The starting design was a nanobody of 119 residues directed at hydroxymyristoyl-ACP dehydratase from Desulfomicrobiaceae, and it had no reliably predicted way of sitting on that target. All structures and outcomes described here were computed, and none was measured.

Target sequence: MDLTITAASPSQVTARLSFSAHDPWVREHFPGSPLLPGSLVLAAVLHLAEHLAAQTWTVRRLRCHAPVPPGSYRLCVTQQQGGVRGMLVDGQDTPLVSAELVP

Starting nanobody: QVQLQESGGGLVQAGGSLRLSCAASGSISGILAVGWYRQAPGKLRELVAAIYSRGATEYADSVKGRFTISRDNAKNTVYLQMNSLKAEDTAVYYCNALLLLSGRINPYWGQGTQVTVSS

Predicted structure:
């Protein structure tokens, strides 16, 4: 799975997240229906959150709103009051996965 | 280049406890997460618990309150404490590490350890 930061500001980091049906992670878990695990999205969110603040985070919530098939997606990690919110969206800005992190 | 060694599996009665260990060796810098997955015969691998590089944790709903993941950084070892075991917990348990290198996140797997819960 590829993760490329495309924009950064003091309060937000945006990245392109992409994977294929041939990704070893996907092939080992979902060979007939290749989908992105929520745990990979959370790992990416936590990695991007380090660009906003160097601290330990508690995962308050991880929600999978829709399946994430192979493709390219935008991951936005935004600092907000009392924490950080991660959002994985498709090309129509439809929320697919969301994560809420608190100190 | 990361090697993972699981241990601590075995046979236990329902209601009992086990502690699994996952020792990491090799090129371990850049590990984003270490987790435990399980697979019963004829089923897909499922996440049980994960611990992330900065200490955040995640649990499957089916194990919340019963299982605890922890890390000993001095030993490069992650533990899964499994309490109040049920027959449904019977599976091969795999350690997994997610490594970030050059803009890619890749998985590494251990060989697995069998956990069998009898009534």
């Amino acid at each position: 799975m590829d993760l490329t930061i495309t924009a950064a500001s003091p309060s937000q980091v945006t990245a392109r997240l992409s994977f294929s049906a041939h990704d070893p992670w996907v092939r080992e878990h979902f060979p007939g229906s290749p989908l992105l695990p929520g745990s990979l999205v959370l790992a990416a969110v936590l990695h991007l959150a380090e660009h906003l603040a160097a601290q330990t985070w508690t995962v308050r919530r991880l929600r999978c709103h829709a399946p994430v098939p192979p493709g390219s997606y935008r991951l936005c990690v935004t600092q907000q009051q009392g924490g950080v919110r991660g959002m994985l969206v498709d090309g129509q800005d439809t929320p697919l996965v969301s994560a809420e992190l608190v100190p | 280049q990361v090697q993972l060694q699981e241990s601590g599996g075995g046979l236990v009665q329902a209601g009992g406890s086990l502690r699994l260990s996952c020792a990491a060796s090799g090129s371990i810098s850049g590990i984003l997460a270490v987790g435990w997955y399980r697979q019963a015969p004829g089923k897909l691998r499922e996440l049980v618990a994960a611990i992330y590089s900065r200490g955040a944790t995640e649990y499957a709903d089916s194990v919340k309150g019963r299982f605890t993941i922890s890390r000993d950084n001095a030993k490069n070892t992650v533990y899964l404490q499994m309490n109040s075991l049920k027959a449904e917990d019977t599976a091969v348990y795999y350690c997994n590490a997610l490594l970030l290198l050059s803009g890619r996140i890749n998985p590494y797997w251990g060989q697995g350890t069998q956990v069998t819960v009898s009534s």

Residues are numbered sequentially along each chain, with no antibody numbering scheme. Each step changed the parent sequence, meaning the best design up to that point, and was compared with it.

The first step combined T57V in CDR2 with P107F in CDR3, and neither old residue had contacts that could be trusted. When these changes were introduced, predicted binding was weakened. The variant also lacked a dependable placement, leaving no structural explanation, and it was dropped.

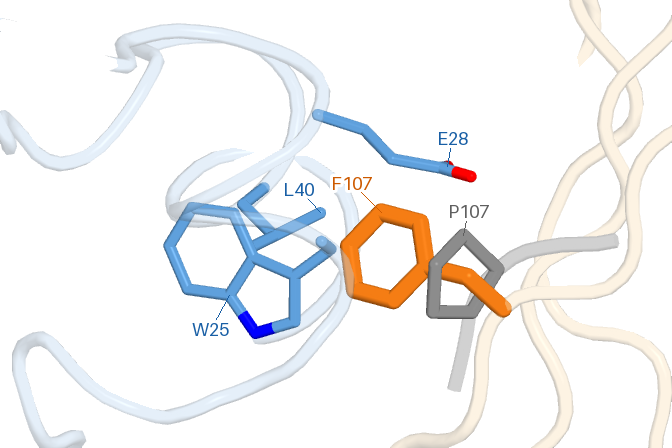
P107F near target Trp25, Glu28 and Leu40, with the old side chain gray, the new one orange and target residues blue. The close-ups each come from a single predicted structure, whose polar contacts are dashed; the text goes by what most predictions agree on, which may be fewer bonds.

A56L and L98F enlarged hydrophobic side chains in CDR2 and CDR3, again at positions with no assignable partners. Under these changes, predicted binding was essentially unaffected. The added bulk did not settle the nanobody onto the target, and the parent sequence was kept.

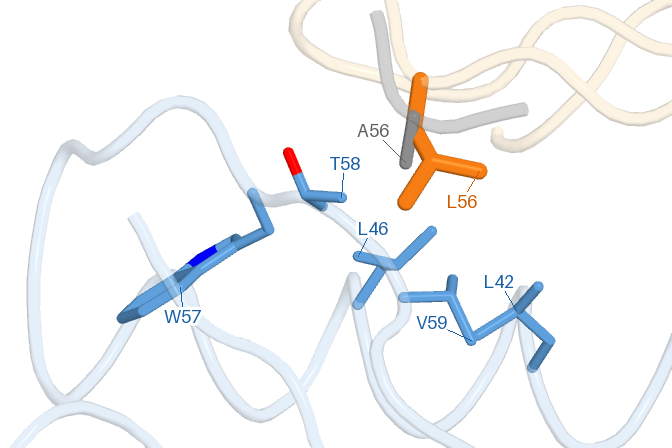
A56L beside target Leu42, Leu46, Trp57 and Val59.

N106D replaced a CDR3 amide, whose contacts were likewise unknown, with a carboxylate. In this variant, predicted recognition of the target was better, and it became the parent sequence. A credible complex now appeared, with CDR2 and CDR3 lying against the target helix that runs from Ser39 through Glu50. The binder's Asp106 only grazed target Met1. An attraction to the chain's amino terminus is conceivable, but so light a contact hardly explains the gain.

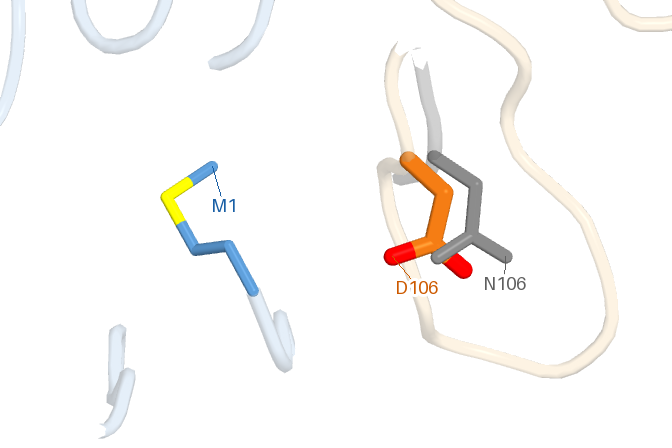
N106D beside target Met1.

L98F and L100Y put aromatic rings in place of CDR3 leucines that rested against target Leu40 and His47, respectively. With both introduced, modelled binding was weakened and the pair was discarded. The nanobody's placement became uncertain again. The rings may have crowded the helix, although their effects could not be separated.

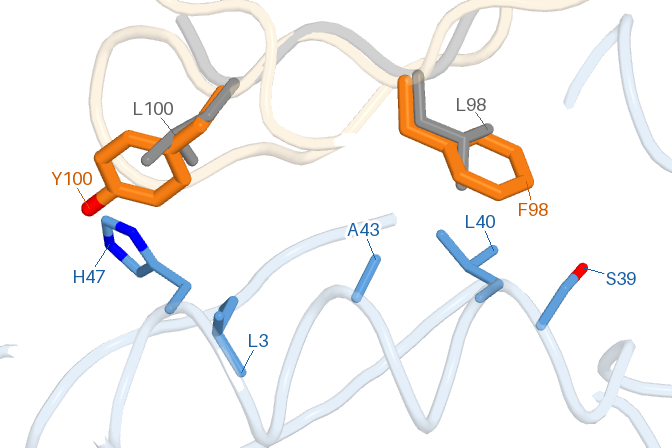
L98F and L100Y near target Ser39, Leu40, Ala43 and His47.

L99D placed a charge between those leucines, at a residue that made no consistent contact with the target. Under this change, predicted binding was much worse, with no reliable complex, and Leu99 was retained. Target contacts do not account for this. The leucine may have supported the shape of CDR3 in a way that a short, charged side chain could not.

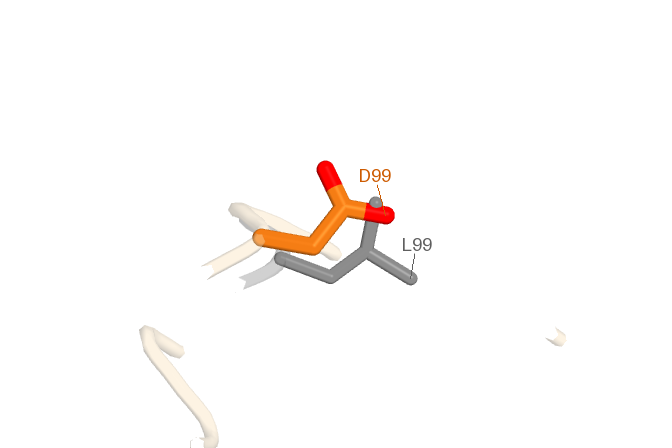
L99D, with no target residue close enough to be drawn.

Y52P removed a CDR2 ring that lay across target Leu42, Ala43 and Leu46. In this variant, computed recognition was far poorer, and the change was rejected. No trustworthy arrangement remained. Proline probably left that hydrophobic patch uncovered, and its constrained backbone may also have distorted the loop.

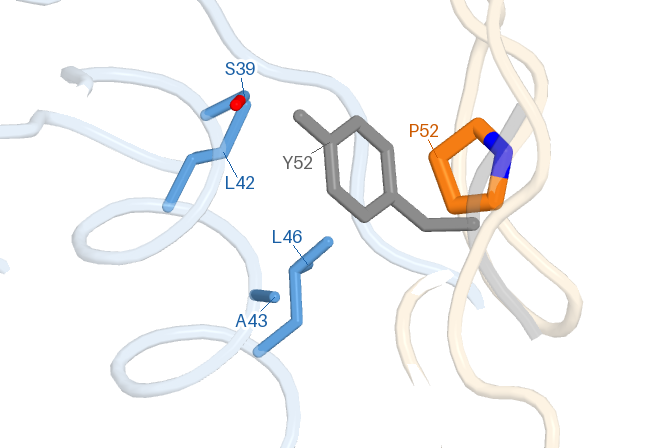
Y52P opposite target Ser39, Leu42, Ala43 and Leu46.

The next step paired A56R with L100T. The binder's Ala56 sat against target Leu46, and its Leu100 against His47. When the pair was introduced, predicted binding was greatly weakened, and the parent sequence stood. The complex lost its definition. A long, charged arginine may have suited the hydrophobic surface poorly, or threonine may have been too short to cover His47.

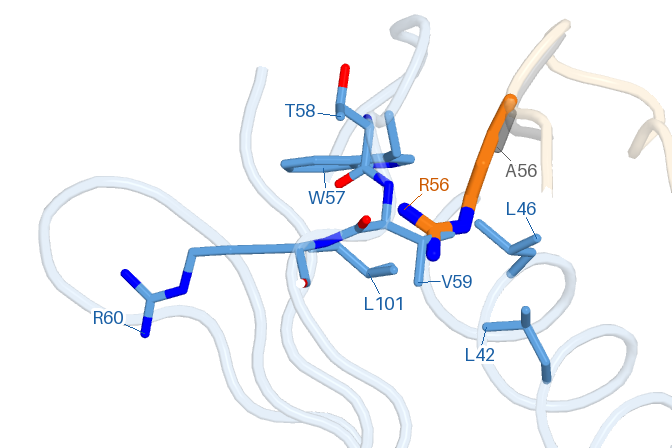
A56R, laid onto the earlier design's pose, near target Leu46, Trp57, Val59 and Arg60.

T57I and L98I put isoleucine at a CDR2 position that brushed target Val59 and at the CDR3 position resting on Leu40. Under these changes, expected binding was about the same, so neither was kept. Ile57 still only skimmed Val59, while Ile98 reached Ser39 and Ala43 as well as Leu40. The binder's Arg104 also met target Met1, and Asp106 formed hydrogen bonds with the Met1 backbone and Trp25. These additional contacts brought no clear advantage.

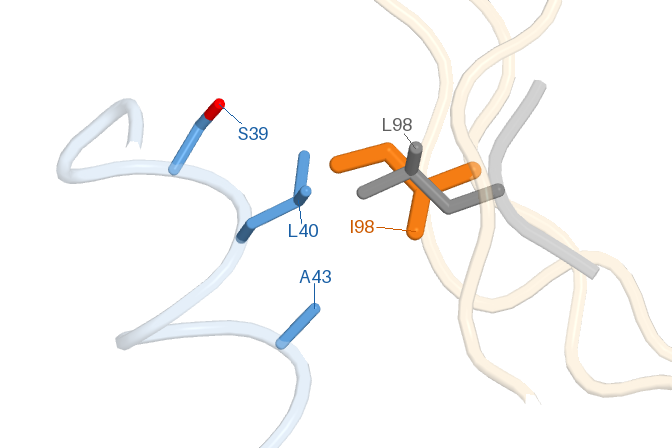
L98I against target Ser39, Leu40 and Ala43.

L32P, R54N and P107Y altered all three CDRs. Leu32 had leaned on target His47, and Pro107 on Trp25. Arg54 had lain along target Glu50 and Ala54, with a salt bridge to Glu50 and a backbone hydrogen bond to target Thr56. In this variant, predicted recognition was far poorer, and it was set aside. Its position on the target was unresolved. Asparagine cannot form the salt bridge, a plausible cost, but the other changes could have mattered as much.

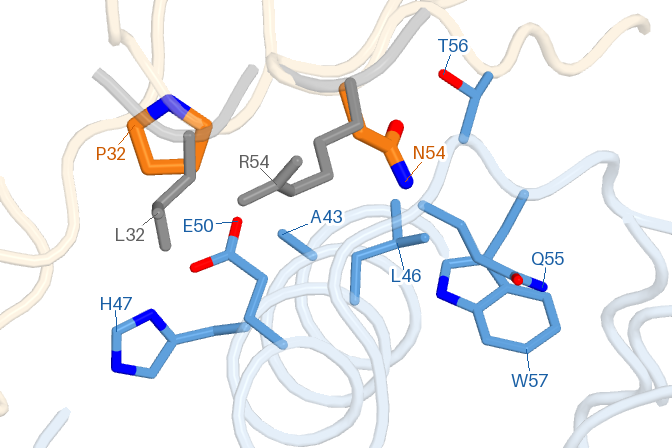
R54N and L32P near target Leu46, His47, Glu50 and Thr56.

L32M, Y52M and P107A replaced the binder residues covering target His47, the patch around Leu42 and Leu46, and Trp25, respectively. When they were introduced, predicted binding fell sharply, and none was carried forward. No convincing complex formed. Flexible methionine may be a poor substitute for the flat Tyr52 ring, which would agree with the proline result, though this step did not isolate it.

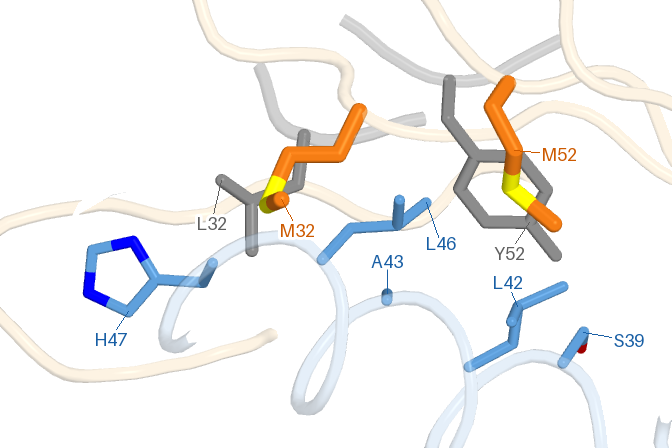
Y52M and L32M facing target Leu42, Ala43, Leu46 and His47.

L98Y and I105W enlarged two CDR3 residues. Leu98 contacted target Leu40, while Ile105 nestled against Met1 and Ala44 and shared a main-chain hydrogen bond with Met1. Under these changes, modelled binding was much worse, and the parent sequence remained. The binding mode could no longer be established. Tryptophan may have been too large for the space beside Ala44, or the tyrosine hydroxyl may have been awkward to bury.

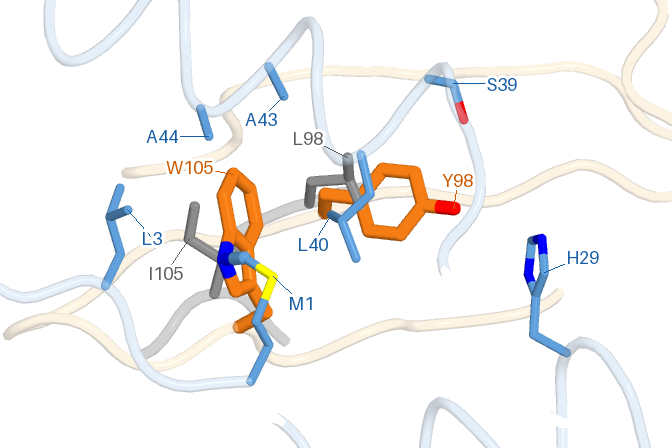
I105W and L98Y near target Met1, Leu40, Ala43 and Ala44.

L32R, R54N and P107V returned to the residues facing target His47, Glu50 and Trp25. In this variant, predicted recognition was far poorer, and it too was dropped. The placement was unreliable. Loss of the Glu50 salt bridge was shared with the earlier change at these three sites, but so was loss of Leu32 and Pro107, so the cause stayed open.

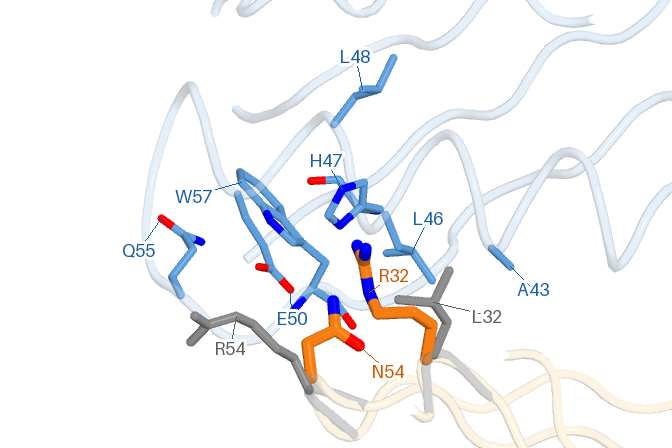
R54N and L32R, laid onto the earlier design's pose, near target Leu46, His47 and Glu50.

T57M and P107V changed the binder's light contact with target Val59 and its closer one with Trp25. When both were introduced, predicted binding was greatly weakened, with no dependable complex, and they were not kept. Position 57 had accepted isoleucine alongside L98I, whereas every variant lacking Pro107 had fared worse. This suggested that the proline helped shape CDR3 against Trp25, although it was never changed alone.

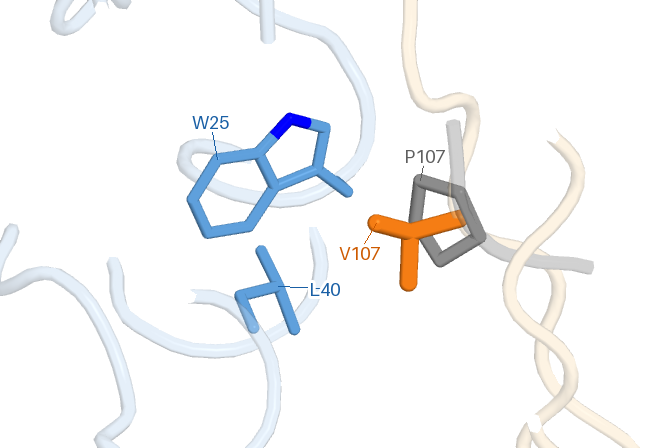
P107V beside target Trp25 and Leu40.

E58L, L98F and L101A came next. The binder's Glu58 only skirted target Ser39, Leu42 and Leu62, Leu98 rested on Leu40, and Leu101 had no regular partner. Under these changes, predicted binding was much better, and the variant became the parent sequence.

Leu58 now fitted closely against Ser39, Leu42 and Leu62, and Phe98 covered Ser39, Leu40 and Ala43, while Ala101 stayed out of contact. Elsewhere, the binder's Leu47 met Ser39, Tyr52 formed a hydrogen bond to the Ser39 backbone, and Arg104 settled against Met1. Exchanging a carboxylate for leucine beside two target leucines is an appealing explanation. However, no change was isolated, and L98F had brought no gain in its earlier combinations.

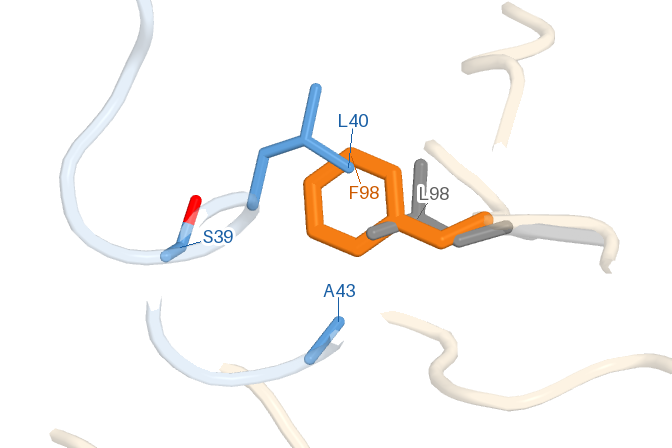
L98F against target Ser39, Leu40 and Ala43.

L32V, F98G and D106N were made together. By then Leu32 only brushed target Ala43 and His47, Phe98 covered Ser39, Leu40 and Ala43, and Asp106 was hydrogen bonded to the Met1 backbone. In this variant, predicted recognition was far poorer, and the parent sequence was retained.

Val32 and Gly98 made no lasting contacts, and Asn106 only grazed Met1. The binder's Ile105 gained target Ala43, but Arg54 lost Ala54, Leu58 lost Ser39, and Arg104 lost Met1. A cavity left by the ring and the missing hydrogen bond could both have loosened the interface.

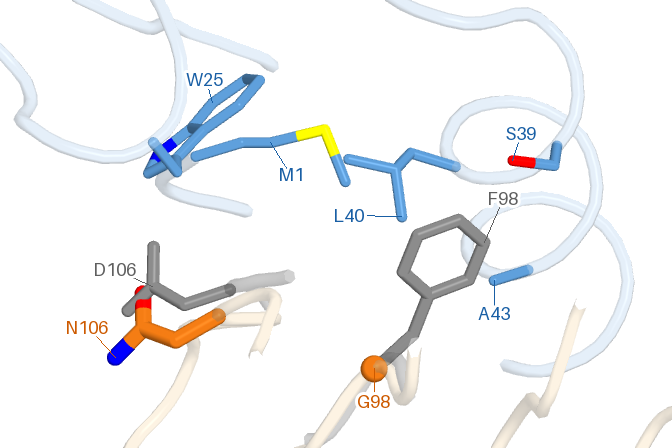
F98G and D106N near target Met1, Trp25, Ser39, Leu40 and Ala43.

V34M changed a CDR1 residue with no persistent target contact, and the accompanying A56T changed one that now lay only loosely near target Leu46, Trp57 and Val59. When they were introduced, predicted binding was improved, and both entered the parent sequence. The binder's Thr56 pressed against Leu46 and Trp57 and formed a hydrogen bond to the Trp57 backbone. Its methyl and hydroxyl groups seem suited to a hydrophobic edge with exposed main chain. Met34 remained away from the target, though an indirect contribution could not be excluded.

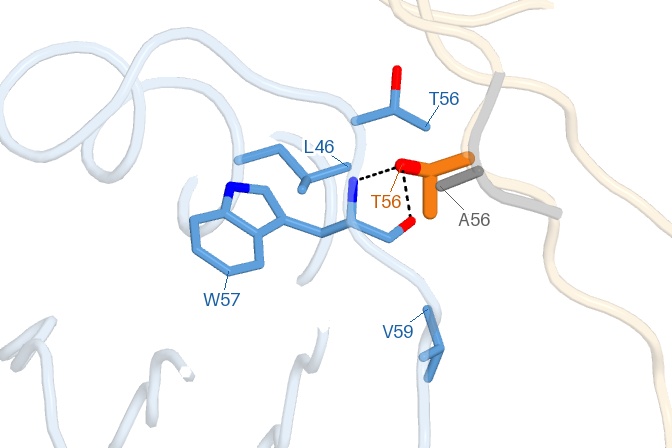
A56T beside target Leu46, Thr56, Trp57 and Val59.

G55S added a small side chain to a CDR2 glycine that lightly touched target Thr56. Under this change, predicted binding was essentially unaffected, and glycine was kept. Ser55 found no stable partner, suggesting that the position offered serine little to gain.

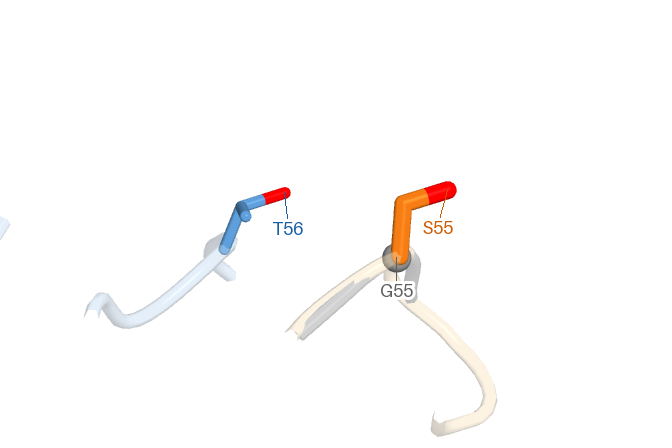
G55S near target Thr56.

The best design overall carried V34M, A56T, E58L, L98F, L101A and N106D. It had a confidently modelled interface and was predicted to bind far better than the starting nanobody.

Final sequence: QVQLQESGGGLVQAGGSLRLSCAASGSISGILAMGWYRQAPGKLRELVAAIYSRGTTLYADSVKGRFTISRDNAKNTVYLQMNSLKAEDTAVYYCNAFLLASGRIDPYWGQGTQVTVSS

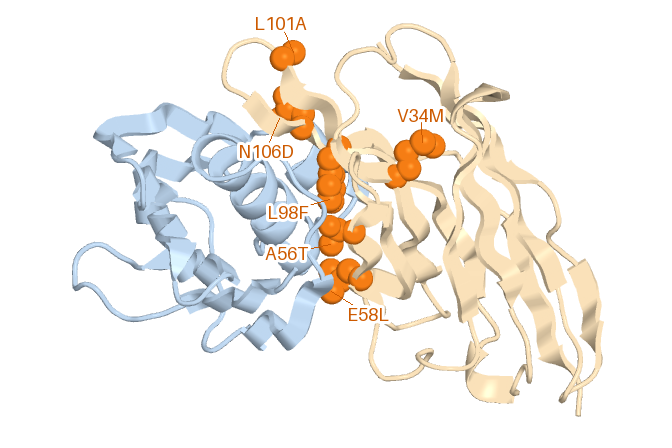
The whole final complex, with the target pale blue, the binder pale orange and the side chains that differ from the start as orange spheres.

Taken together, the predictions favored hydrophobic cover for the target's helical face from Ser39 to His47. On the binder, that meant an aromatic Tyr52 over Leu42, Ala43 and Leu46, leucine at 58 beside Leu42 and Leu62, a substantial nonpolar residue such as Phe98 over Leu40, and Leu100 at His47. At one edge, the favored design had a positive Arg54 for target Glu50 and a small, hydrogen-bonding Thr56 for the Trp57 backbone.

At the other edge, the predictions favored CDR3 running along the start of the target chain. Binder Gly103 and Ile105 made main-chain hydrogen bonds with Leu3 and Met1, Arg104 formed salt bridges with Asp2 and Asp23, and an acidic Asp106 bonded to the Met1 backbone. These contacts deserve caution if the target sequence is only one domain of a longer chain. Nearby, binder Pro107 lay against Trp25 and Leu40, and framework Tyr37, Leu44, Arg45, Leu47 and Trp109 engaged the surface formed by target His29, Phe30, Ser33 and Ser39.

The clearest changes to avoid, on these predictions, were proline at binder position 52 and aspartate at 99, each damaging alone. Replacing Leu32, Arg54, Leu100 or Pro107, or introducing arginine at 56, glycine or tyrosine at 98, or tryptophan at 105, was also disfavored, but only in combinations that left the individual causes uncertain.